Side-chain swaps in a nanobody against a Chitinophaga relaxase domain protein

The target was a Relaxase/Mobilisation nuclease domain-containing protein from Chitinophaga.

Target sequence: MISKVITGSGFYGTCRYICGNEQRSTVIAAEGVRDYSYKLMAHDFEAQRQIRPNKREAVFHGILSFYPGEMVNDEMLARIAKEYLQNLGITDTQFSVTRHDDKKHLHLHVIANLVNNNGRGIQTSYLGLKGKKTAQLLTKKYSLIPAVKKSLAQTNLSALNAEVATRYEIFTAVSGILPHASNLDSLIQALLKLGIDTKLKYKNASEELQGISFKKGVYCFKGSSVDRSFSLAGLQKNFIEKQQQAGRHITVPDVQEQRPKSCT

Starting nanobody, numbered sequentially rather than by an antibody scheme: EVQLVESGGGLVQPGGSLTLSCAASGFTFTDYSMAWYRQAPGKKRELVAGINTNGGANYMDSVKGRFTISRDNAKNSVYLQMNSLRAEDTAVYYCAARSAQIAHSDFYWGQGTLVTVSS

The two are predicted to dock like this:
Amino acid sequence: MISKVITGSGFYGTCRYICGNEQRSTVIAAEGVRDYSYKLMAHDFEAQRQIRPNKREAVFHGILSFYPGEMVNDEMLARIAKEYLQNLGITDTQFSVTRHDDKKHLHLHVIANLVNNNGRGIQTSYLGLKGKKTAQLLTKKYSLIPAVKKSLAQTNLSALNAEVATRYEIFTAVSGILPHASNLDSLIQALLKLGIDTKLKYKNASEELQGISFKKGVYCFKGSSVDRSFSLAGLQKNFIEKQQQAGRHITVPDVQEQRPKSCT
Amino acid sequence: EVQLVESGGGLVQPGGSLTLSCAASGFTFTDYSMAWYRQAPGKKRELVAGINTNGGANYMDSVKGRFTISRDNAKNSVYLQMNSLRAEDTAVYYCAARSAQIAHSDFYWGQGTLVTVSS
């Protein structure tokens, strides 16, 4: 088992991203939040966050990834996630644990409120390192497949965990920039400053845009695979609505044909 | 041609002991994690115990300290030692095998063996 820790500021987007697709996600544990609606879950998280409004990053997001062949059930997974939070010092607070199943690997999304049940901020120093150490301890405690076999040639669990984390980081970046972006070009430039490349797909021998993808490091995703509203059509609709509210004419972006070389 | 053949099920009194065995064939045994599942009438099938390729074992809470999973790679076999049996342990027990190789999704079931805990 390996861990990645991400902190953030928005519960609604996070809960929708993690819990909003019932076909691939199952909430297996929750404390102090409703677990049957991602909207109500996010509302419950946000209500507690508002007790300490000066806490800028109140969202804890832990990604726990398991090697293929792990024989674990949801009872075991929930216990592992609760002990994970305890060892990180994330206690006396709201949390949820969501299992994602994909064909590549089993992973958990652990969401917790960094404003505790007493309205106090939880210390976030070294959470990534604490997460790594805790994942090693729990791997031994629960007799999970050890991470020491990282030399497997075809697929690395660390790479799969990083893929899940990178998709979420792109989601948070686009979600944070999009409200302040007036057109596609301004979104592309703002994302580039965050190390996120935008790849545009055109119809053959045409200036007509067909698709958009986002790349960070070695990972590239179709905009629609990050979030349905981040498809080309979804982004264009957002810009059109903003321009109509502002009384501006719709601006067609100046774009060139680009083939997504690292996206599949 | 993959086969998982369970044996050792039967009737036992509460507080008694039973050993389940599963003989595996048709795959490279050392590449697979092994497990015991059970299904009681009207309930979903549940993981009882699992053992990885390195012999690391895990258990559901209700059987921890009473049940022991083990594997013998020389005999291509997995065992479940069941001690201090209770009425709630009454179920059909299934041997299962899952590939521990990355990019493989193979999963196999046995036919099951009945365990009845009754006076």
């Amino acid at each position: 088992m390996i861990s990645k820790v991400i902190t953030g500021s928005g519960f609604y987007g996070t809960c929708r991203y993690i819990c909003g697709n019932e076909q691939r996600s199952t909430v297996i544990a929750a404390e102090g939040v409703r677990d049957y609606s991602y909207k109500l879950m996010a509302h419950d998280f946000e209500a507690q966050r508002q007790i300490r409004p000066n806490k800028r990053e109140a969202v804890f997001h832990g990604i726990l990834s398991f090697y293929p062949g792990e024989m674990v059930n949801d009872e075991m997974l929930a216990r592992i996630a609760k002990e994970y939070l305890q060892n990180l010092g994330i206690t006396d607070t709201q949390f949820s644990v969501t299992r994602h199943d994909d064909k590549k690997h089993l992973h958990l999304h652990v969401i917790a409120n960094l404003v505790n049940n007493n309205g106090r901020g939880i210390q976030t120093s070294y959470l990534g390192l604490k997460g790594k150490k805790t994942a090693q301890l729990l791997t031994k405690k629960y007799s999970l497949i050890p991470a020491v076999k990282k030399s497997l040639a075809q697929t690395n669990l660390s790479a799969l965990n990083a893929e899940v984390a990178t998709r979420y980081e792109i989601f948070t970046a686009v979600s944070g920039i999009l409200p302040h972006a007036s057109n596609l070009d301004s979104l592309i430039q703002a994302l580039l400053k965050l190390g996120i490349d935008t790849k545009l797909k055109y119809k053959n021998a045409s200036e007509e845009l067909q698709g958009i993808s986002f790349k960070k490091g070695v990972y590239c995703f179709k905009g629609s695979s990050v979030d349905r509203s981040f498809s080309l059509a979804g982004l264009q609709k957002n810009f059109i609505e903003k321009q109509q509210q502002a009384g501006r004419h719709i601006t067609v972006p100046d774009v060139q044909e680009q083939r997504p070389k690292s996206c599949t | 041609e993959v086969q998982l053949v369970e044996s050792g099920g039967g009737l036992v009194q509460p507080g008694g002991s039973l050993t389940l065995s599963c003989a595996a064939s048709g795959f490279t045994f050392t590449d697979y994690s092994m497990a015991w599942y059970r299904q009681a009438p009207g309930k979903k099938r549940e993981l009882v115990a699992g053992i990885n390729t390195n012999g690391g074992a895990n258990y559901m809470d209700s059987v921890k300290g009473r049940f022991t999973i083990s594997r013998d790679n020389a005999k291509n076999s997995v065992y479940l030692q069941m001690n201090s049996l209770r009425a709630e342990d009454t179920a059909v027990y299934y041997c299962a095998a899952r590939s521990a190789q990355i990019a493989h999704s193979d999963f196999y079931w046995g036919q099951g063996t009945l365990v009845t805990v009754s006076s």

All structures and binding outcomes here were predicted by computer, and none was measured.

Variant 1. When p.Gly56Met was introduced into the starting nanobody, the first parent, predicted binding weakened. Gly56, in CDR2, had only grazed target Ser143, and with methionine the binder could not be placed reliably. The loop may have needed glycine's small size or backbone freedom.

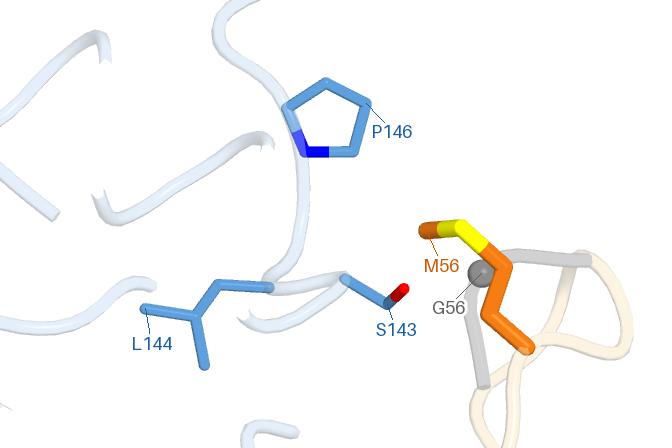
The p.Gly56Met swap, with the old residue in gray, the new in orange, and target Ser143, Leu144 and Pro146 in blue. Here and below, any dashes link polar atoms that lie close in one sampled model; only those that persist from model to model count as bonds in the text.

Variant 2. Pairing p.Asn54Trp with p.His104Tyr brought a gain in predicted affinity. In CDR2, Trp54 rested against target Pro146, which asparagine had merely brushed; aromatic faces often stack well on proline rings. In CDR3, Tyr104 just reached target Lys103, whereas histidine had made no lasting contact. Hydrogen bonds also appeared from the backbone of binder Tyr59 to target Asn73, and between the backbones of binder Ser99 and target Gly69. Neither swap could be credited alone, and both passed into the new parent.

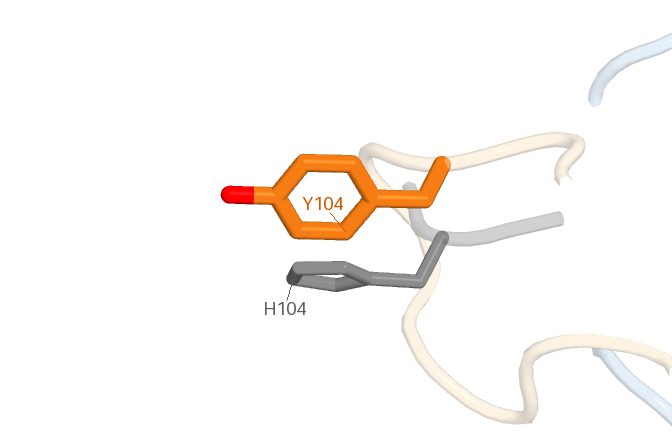
The p.His104Tyr swap, with no target residue near enough to be drawn.

Variant 3. The modelled grip of the variant carrying p.Thr53Asp and p.Ser99Glu was far looser than the parent's. Thr53 in CDR2 had lightly touched target Ile145, and Ser99 in CDR3 had made the backbone bond to target Gly69. No dependable binding arrangement remained. Stripping water from two new carboxylates may have been too costly, although either swap could have caused the loss.

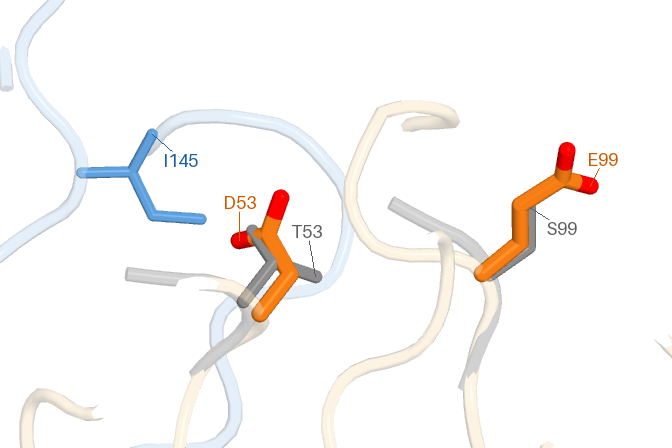
The p.Thr53Asp and p.Ser99Glu swaps laid onto the parent's pose, with target Ile145.

Variant 4. In this model, p.Arg98Ile left the binder far worse at binding the target. Arg98, in CDR3, had lain against target Gly69 and Met71, and the variant's position on the target was uncertain. Arginine can pack with its long, flexible stem, and the shorter, branched isoleucine probably could not cover the same surface despite being hydrophobic.

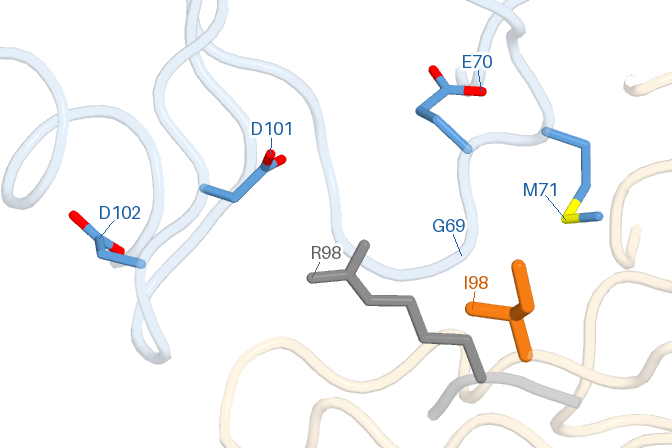
The p.Arg98Ile swap, with target Gly69, Glu70, Met71, Asp101 and Asp102.

Variant 5. The CDR2 swaps p.Asn52Asp and p.Thr53Val together greatly weakened predicted binding. Binder Asn52 had hydrogen-bonded to target Glu70 and the backbone of target Ser143, while leaning on target Ile145, which Thr53 also grazed. The variant gave no trustworthy complex. Aspartate lacks asparagine's hydrogen-bond donor and would bring a like charge near target Glu70, a plausible cause, though the effect of valine was not separated out.

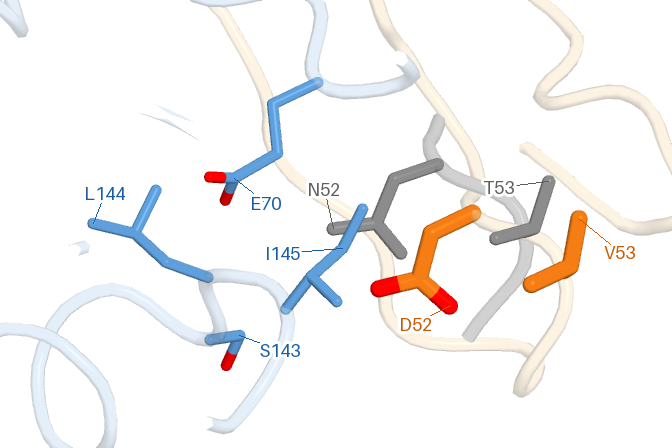
The p.Asn52Asp and p.Thr53Val swaps, with target Glu70, Ser143, Leu144 and Ile145.

Variant 6. When p.Asn52Ala and p.Tyr104Asp were introduced into the parent, computed binding fell sharply, and the binder's placement became unreliable. Alanine could not supply the side-chain hydrogen bonds of Asn52. Aspartate at 104 might in principle have attracted target Lys103, which tyrosine had skimmed, but any such benefit fell short. The result again suggested a need for Asn52 without isolating it.

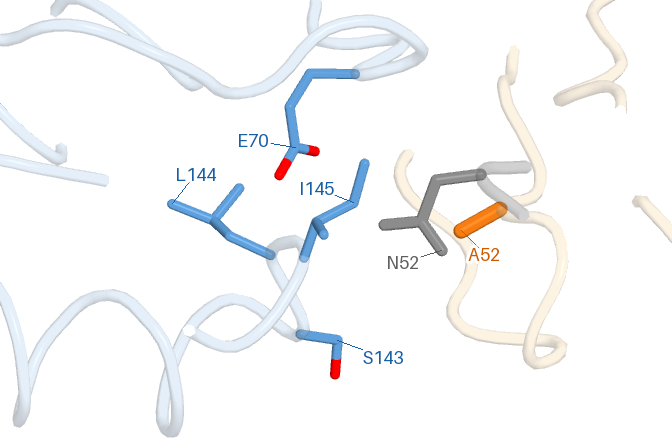
The p.Asn52Ala swap, with target Glu70, Ser143, Leu144 and Ile145.

Variant 7. Assessed against the target, p.Ser99His showed a large loss in predicted affinity. Ser99 had bonded to target Gly69 through its backbone, which histidine also possesses, so the contacts alone did not explain why no convincing complex emerged. Taken with the earlier glutamate variant, this suggested that larger side chains here disturbed the shape of CDR3.

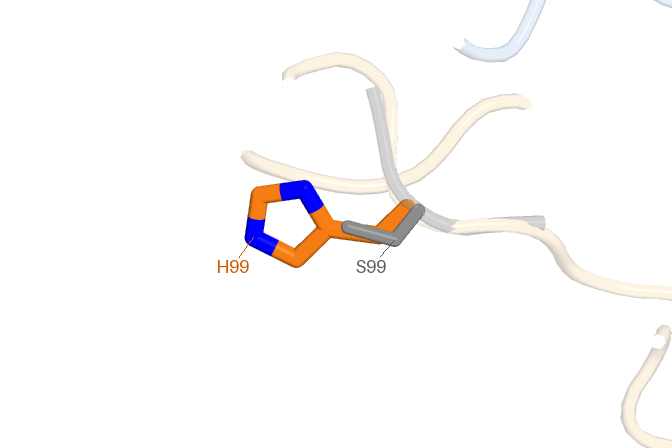
The p.Ser99His swap laid onto the parent's pose, with no target residue close enough to show.

Variant 8. With p.Ser33Asp and p.Gly56Thr, the binder's predicted grip was much looser than before. Ser33, in CDR1, had hydrogen-bonded to the backbone of target Gly69, and Gly56 had sat at the edge of target Ser143. The variant had no well-defined binding position. Aspartate cannot donate a hydrogen bond as serine does, and threonine adds bulk where methionine had fared poorly, so either could have contributed.

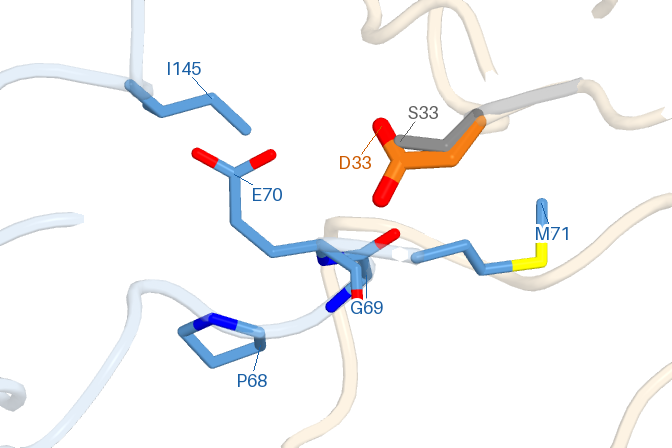
The p.Ser33Asp swap laid onto the parent's pose, with target Pro68 to Met71 and Ile145.

Variant 9. In the model, p.Ala100Val appeared to make the nanobody better at binding. Ala100, in CDR3, had made only glancing contact with target Tyr67, Pro68 and Gly69. Valine nestled against target Tyr67, Gly69 and Ile145, its two extra methyl groups probably filling a largely nonpolar space between two loops. Binder Asn58 also gained a hydrogen bond to the backbone of target Asn73. This variant became the parent.

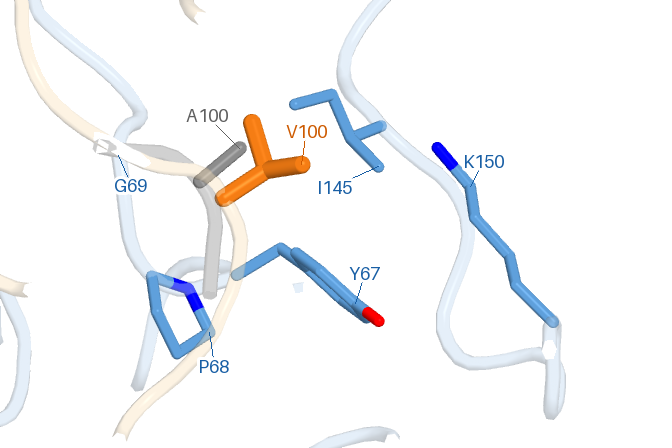
The p.Ala100Val swap, with target Tyr67, Pro68, Gly69, Ile145 and Lys150.

Variant 10. The CDR2 swap p.Tyr59Asp severely weakened predicted binding. Tyr59 had hydrogen-bonded to target Asn73 through its own backbone, and with aspartate the complex could not be modelled with confidence. Since that bond did not use the ring, tyrosine may have served indirectly, by holding this stretch of the nanobody in shape.

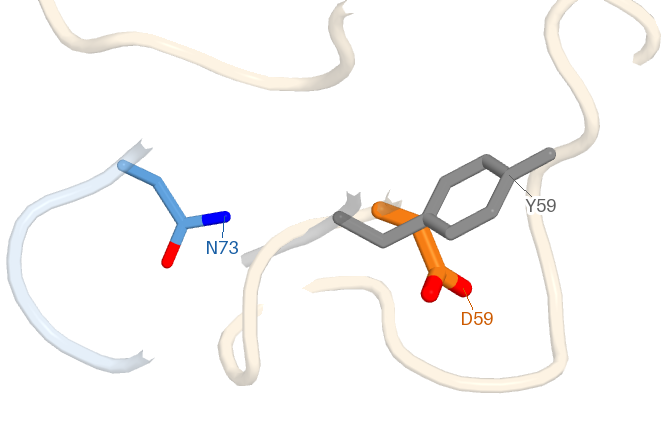
The p.Tyr59Asp swap laid onto the parent's pose, with target Asn73.

Variant 11. When p.Thr53Pro was introduced, predicted binding improved. Proline gave up threonine's faint contact with target Ile145, and the binder shifted, bringing its Ser33 against target Met71. Binder Asn52 lost its bond to target Glu70, while binder Asn58 lost its packing with target Val72 and its bond to target Asn73. These contacts did not readily account for the gain; proline may have stiffened CDR2 in a favorable shape. The swap was carried into the new parent.

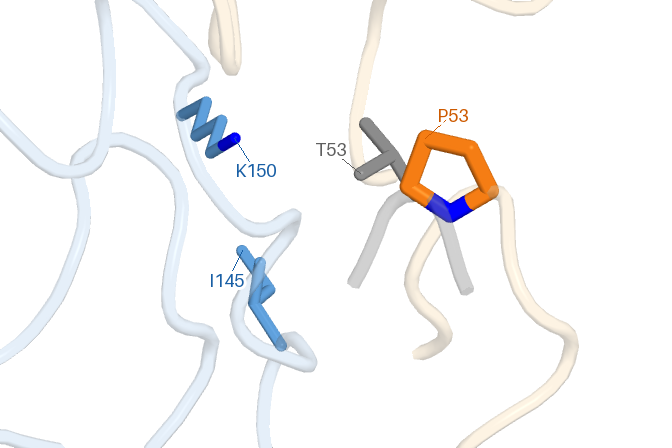
The p.Thr53Pro swap, with target Ile145 and Lys150.

Variant 12. The p.Val100Lys variant registered a large loss in computed affinity. In the shifted parent, Val100 had lightly touched target Pro68, Gly69 and Ile145, and lysine kept only the first two contacts. The backbone of binder Asp61 gained a hydrogen bond to target Glu75, but binder Lys64 came near the like-charged target Arg79. That repulsion, and a long charged side chain at a mostly nonpolar site, probably outweighed the added bond.

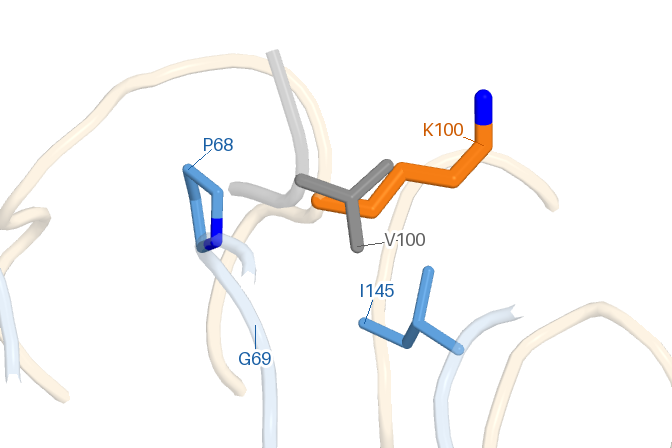
The p.Val100Lys swap, with target Pro68, Gly69 and Ile145.

Variant 13. The expected grip of the variant combining p.Ser33Ile and p.Trp54Val was far looser than the parent's, and no reliable arrangement was found. Ser33 had bonded to the backbone of target Gly69 and abutted target Met71, while Trp54 had covered target Ile145 and Pro146. Losing the hydroxyl, the broad ring or both could have been responsible.

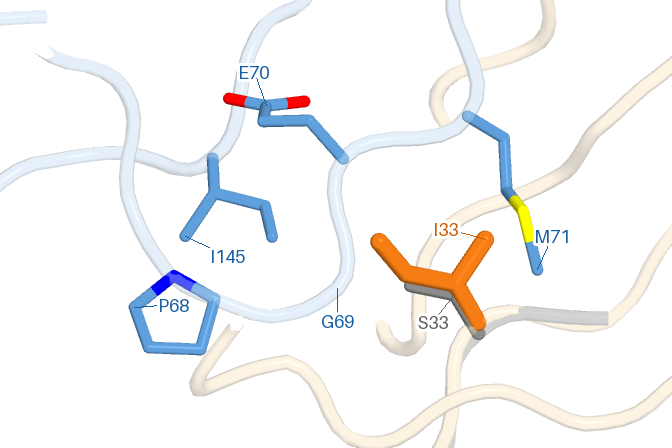
The p.Ser33Ile swap laid onto the parent's pose, with target Pro68 to Met71 and Ile145.

Variant 14. In this model, p.Ser33Gln left the nanobody much worse at binding, with its place on the target unresolved. Glutamine can form hydrogen bonds, but it was probably too long for the space serine had occupied beside target Gly69 and Met71. A size limit would also fit the aspartate and isoleucine variants.

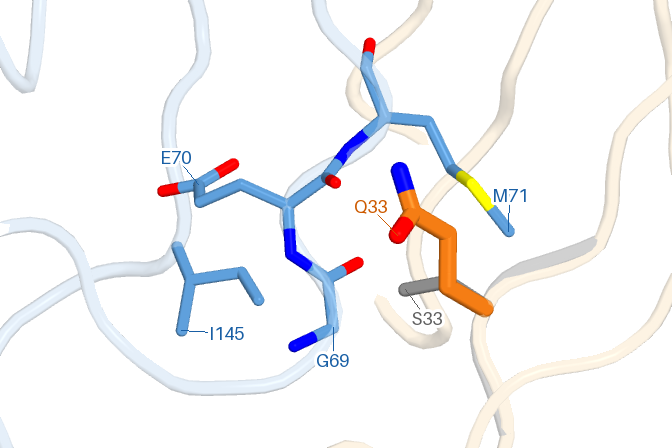
The p.Ser33Gln swap laid onto the parent's pose, with target Gly69, Glu70, Met71 and Ile145.

The best design overall was variant 11, which carried p.Thr53Pro, p.Asn54Trp, p.Ala100Val and p.His104Tyr. It was predicted to bind far better than the starting nanobody, and its interface was modelled with moderate confidence.

Final sequence: EVQLVESGGGLVQPGGSLTLSCAASGFTFTDYSMAWYRQAPGKKRELVAGINPWGGANYMDSVKGRFTISRDNAKNSVYLQMNSLRAEDTAVYYCAARSVQIAYSDFYWGQGTLVTVSS

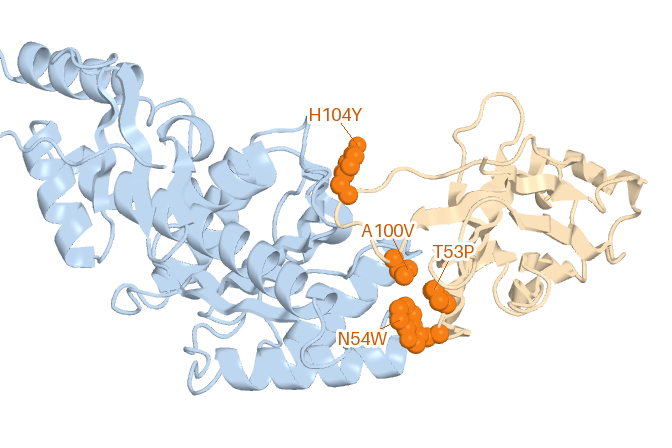
The whole final complex, with the target in pale blue, the binder in pale orange and side chains that differ from the start as orange spheres.

The predictions favored a binder that engaged two target loops, Pro68 to Asn73 and Ser143 to Pro146. At the first, a small Ser33 on the binder bonded to the backbone of target Gly69 and joined binder Ala35, the long Arg98 and Phe107 around target Met71. At the second, the amide of binder Asn52 bonded to the backbone of target Ser143, and the aromatic binder Trp54 covered target Ile145 and Pro146.

Around this core, binder Asn58 bonded to the backbone of target Met71 and lay against target Met76, framework Leu47 met target Val72 and Asn73, and framework Asp61 formed a salt bridge with target Arg79. Binder Tyr104 rested on target Lys103. The predictions also preferred proline at binder position 53, a compact nonpolar valine at 100, and retention of Gly56, Tyr59 and Ser99.

Single swaps argued against larger side chains at binder positions 33, 56 and 99, isoleucine at 98, aspartate at 59 and lysine at 100. The case for Asn52, Trp54 and Tyr104 was less direct, because these positions changed only in paired swaps. Every variant that added an aspartate, glutamate or lysine was predicted to bind far worse, so the modelled site appeared to favor close packing and backbone hydrogen bonds over added charge.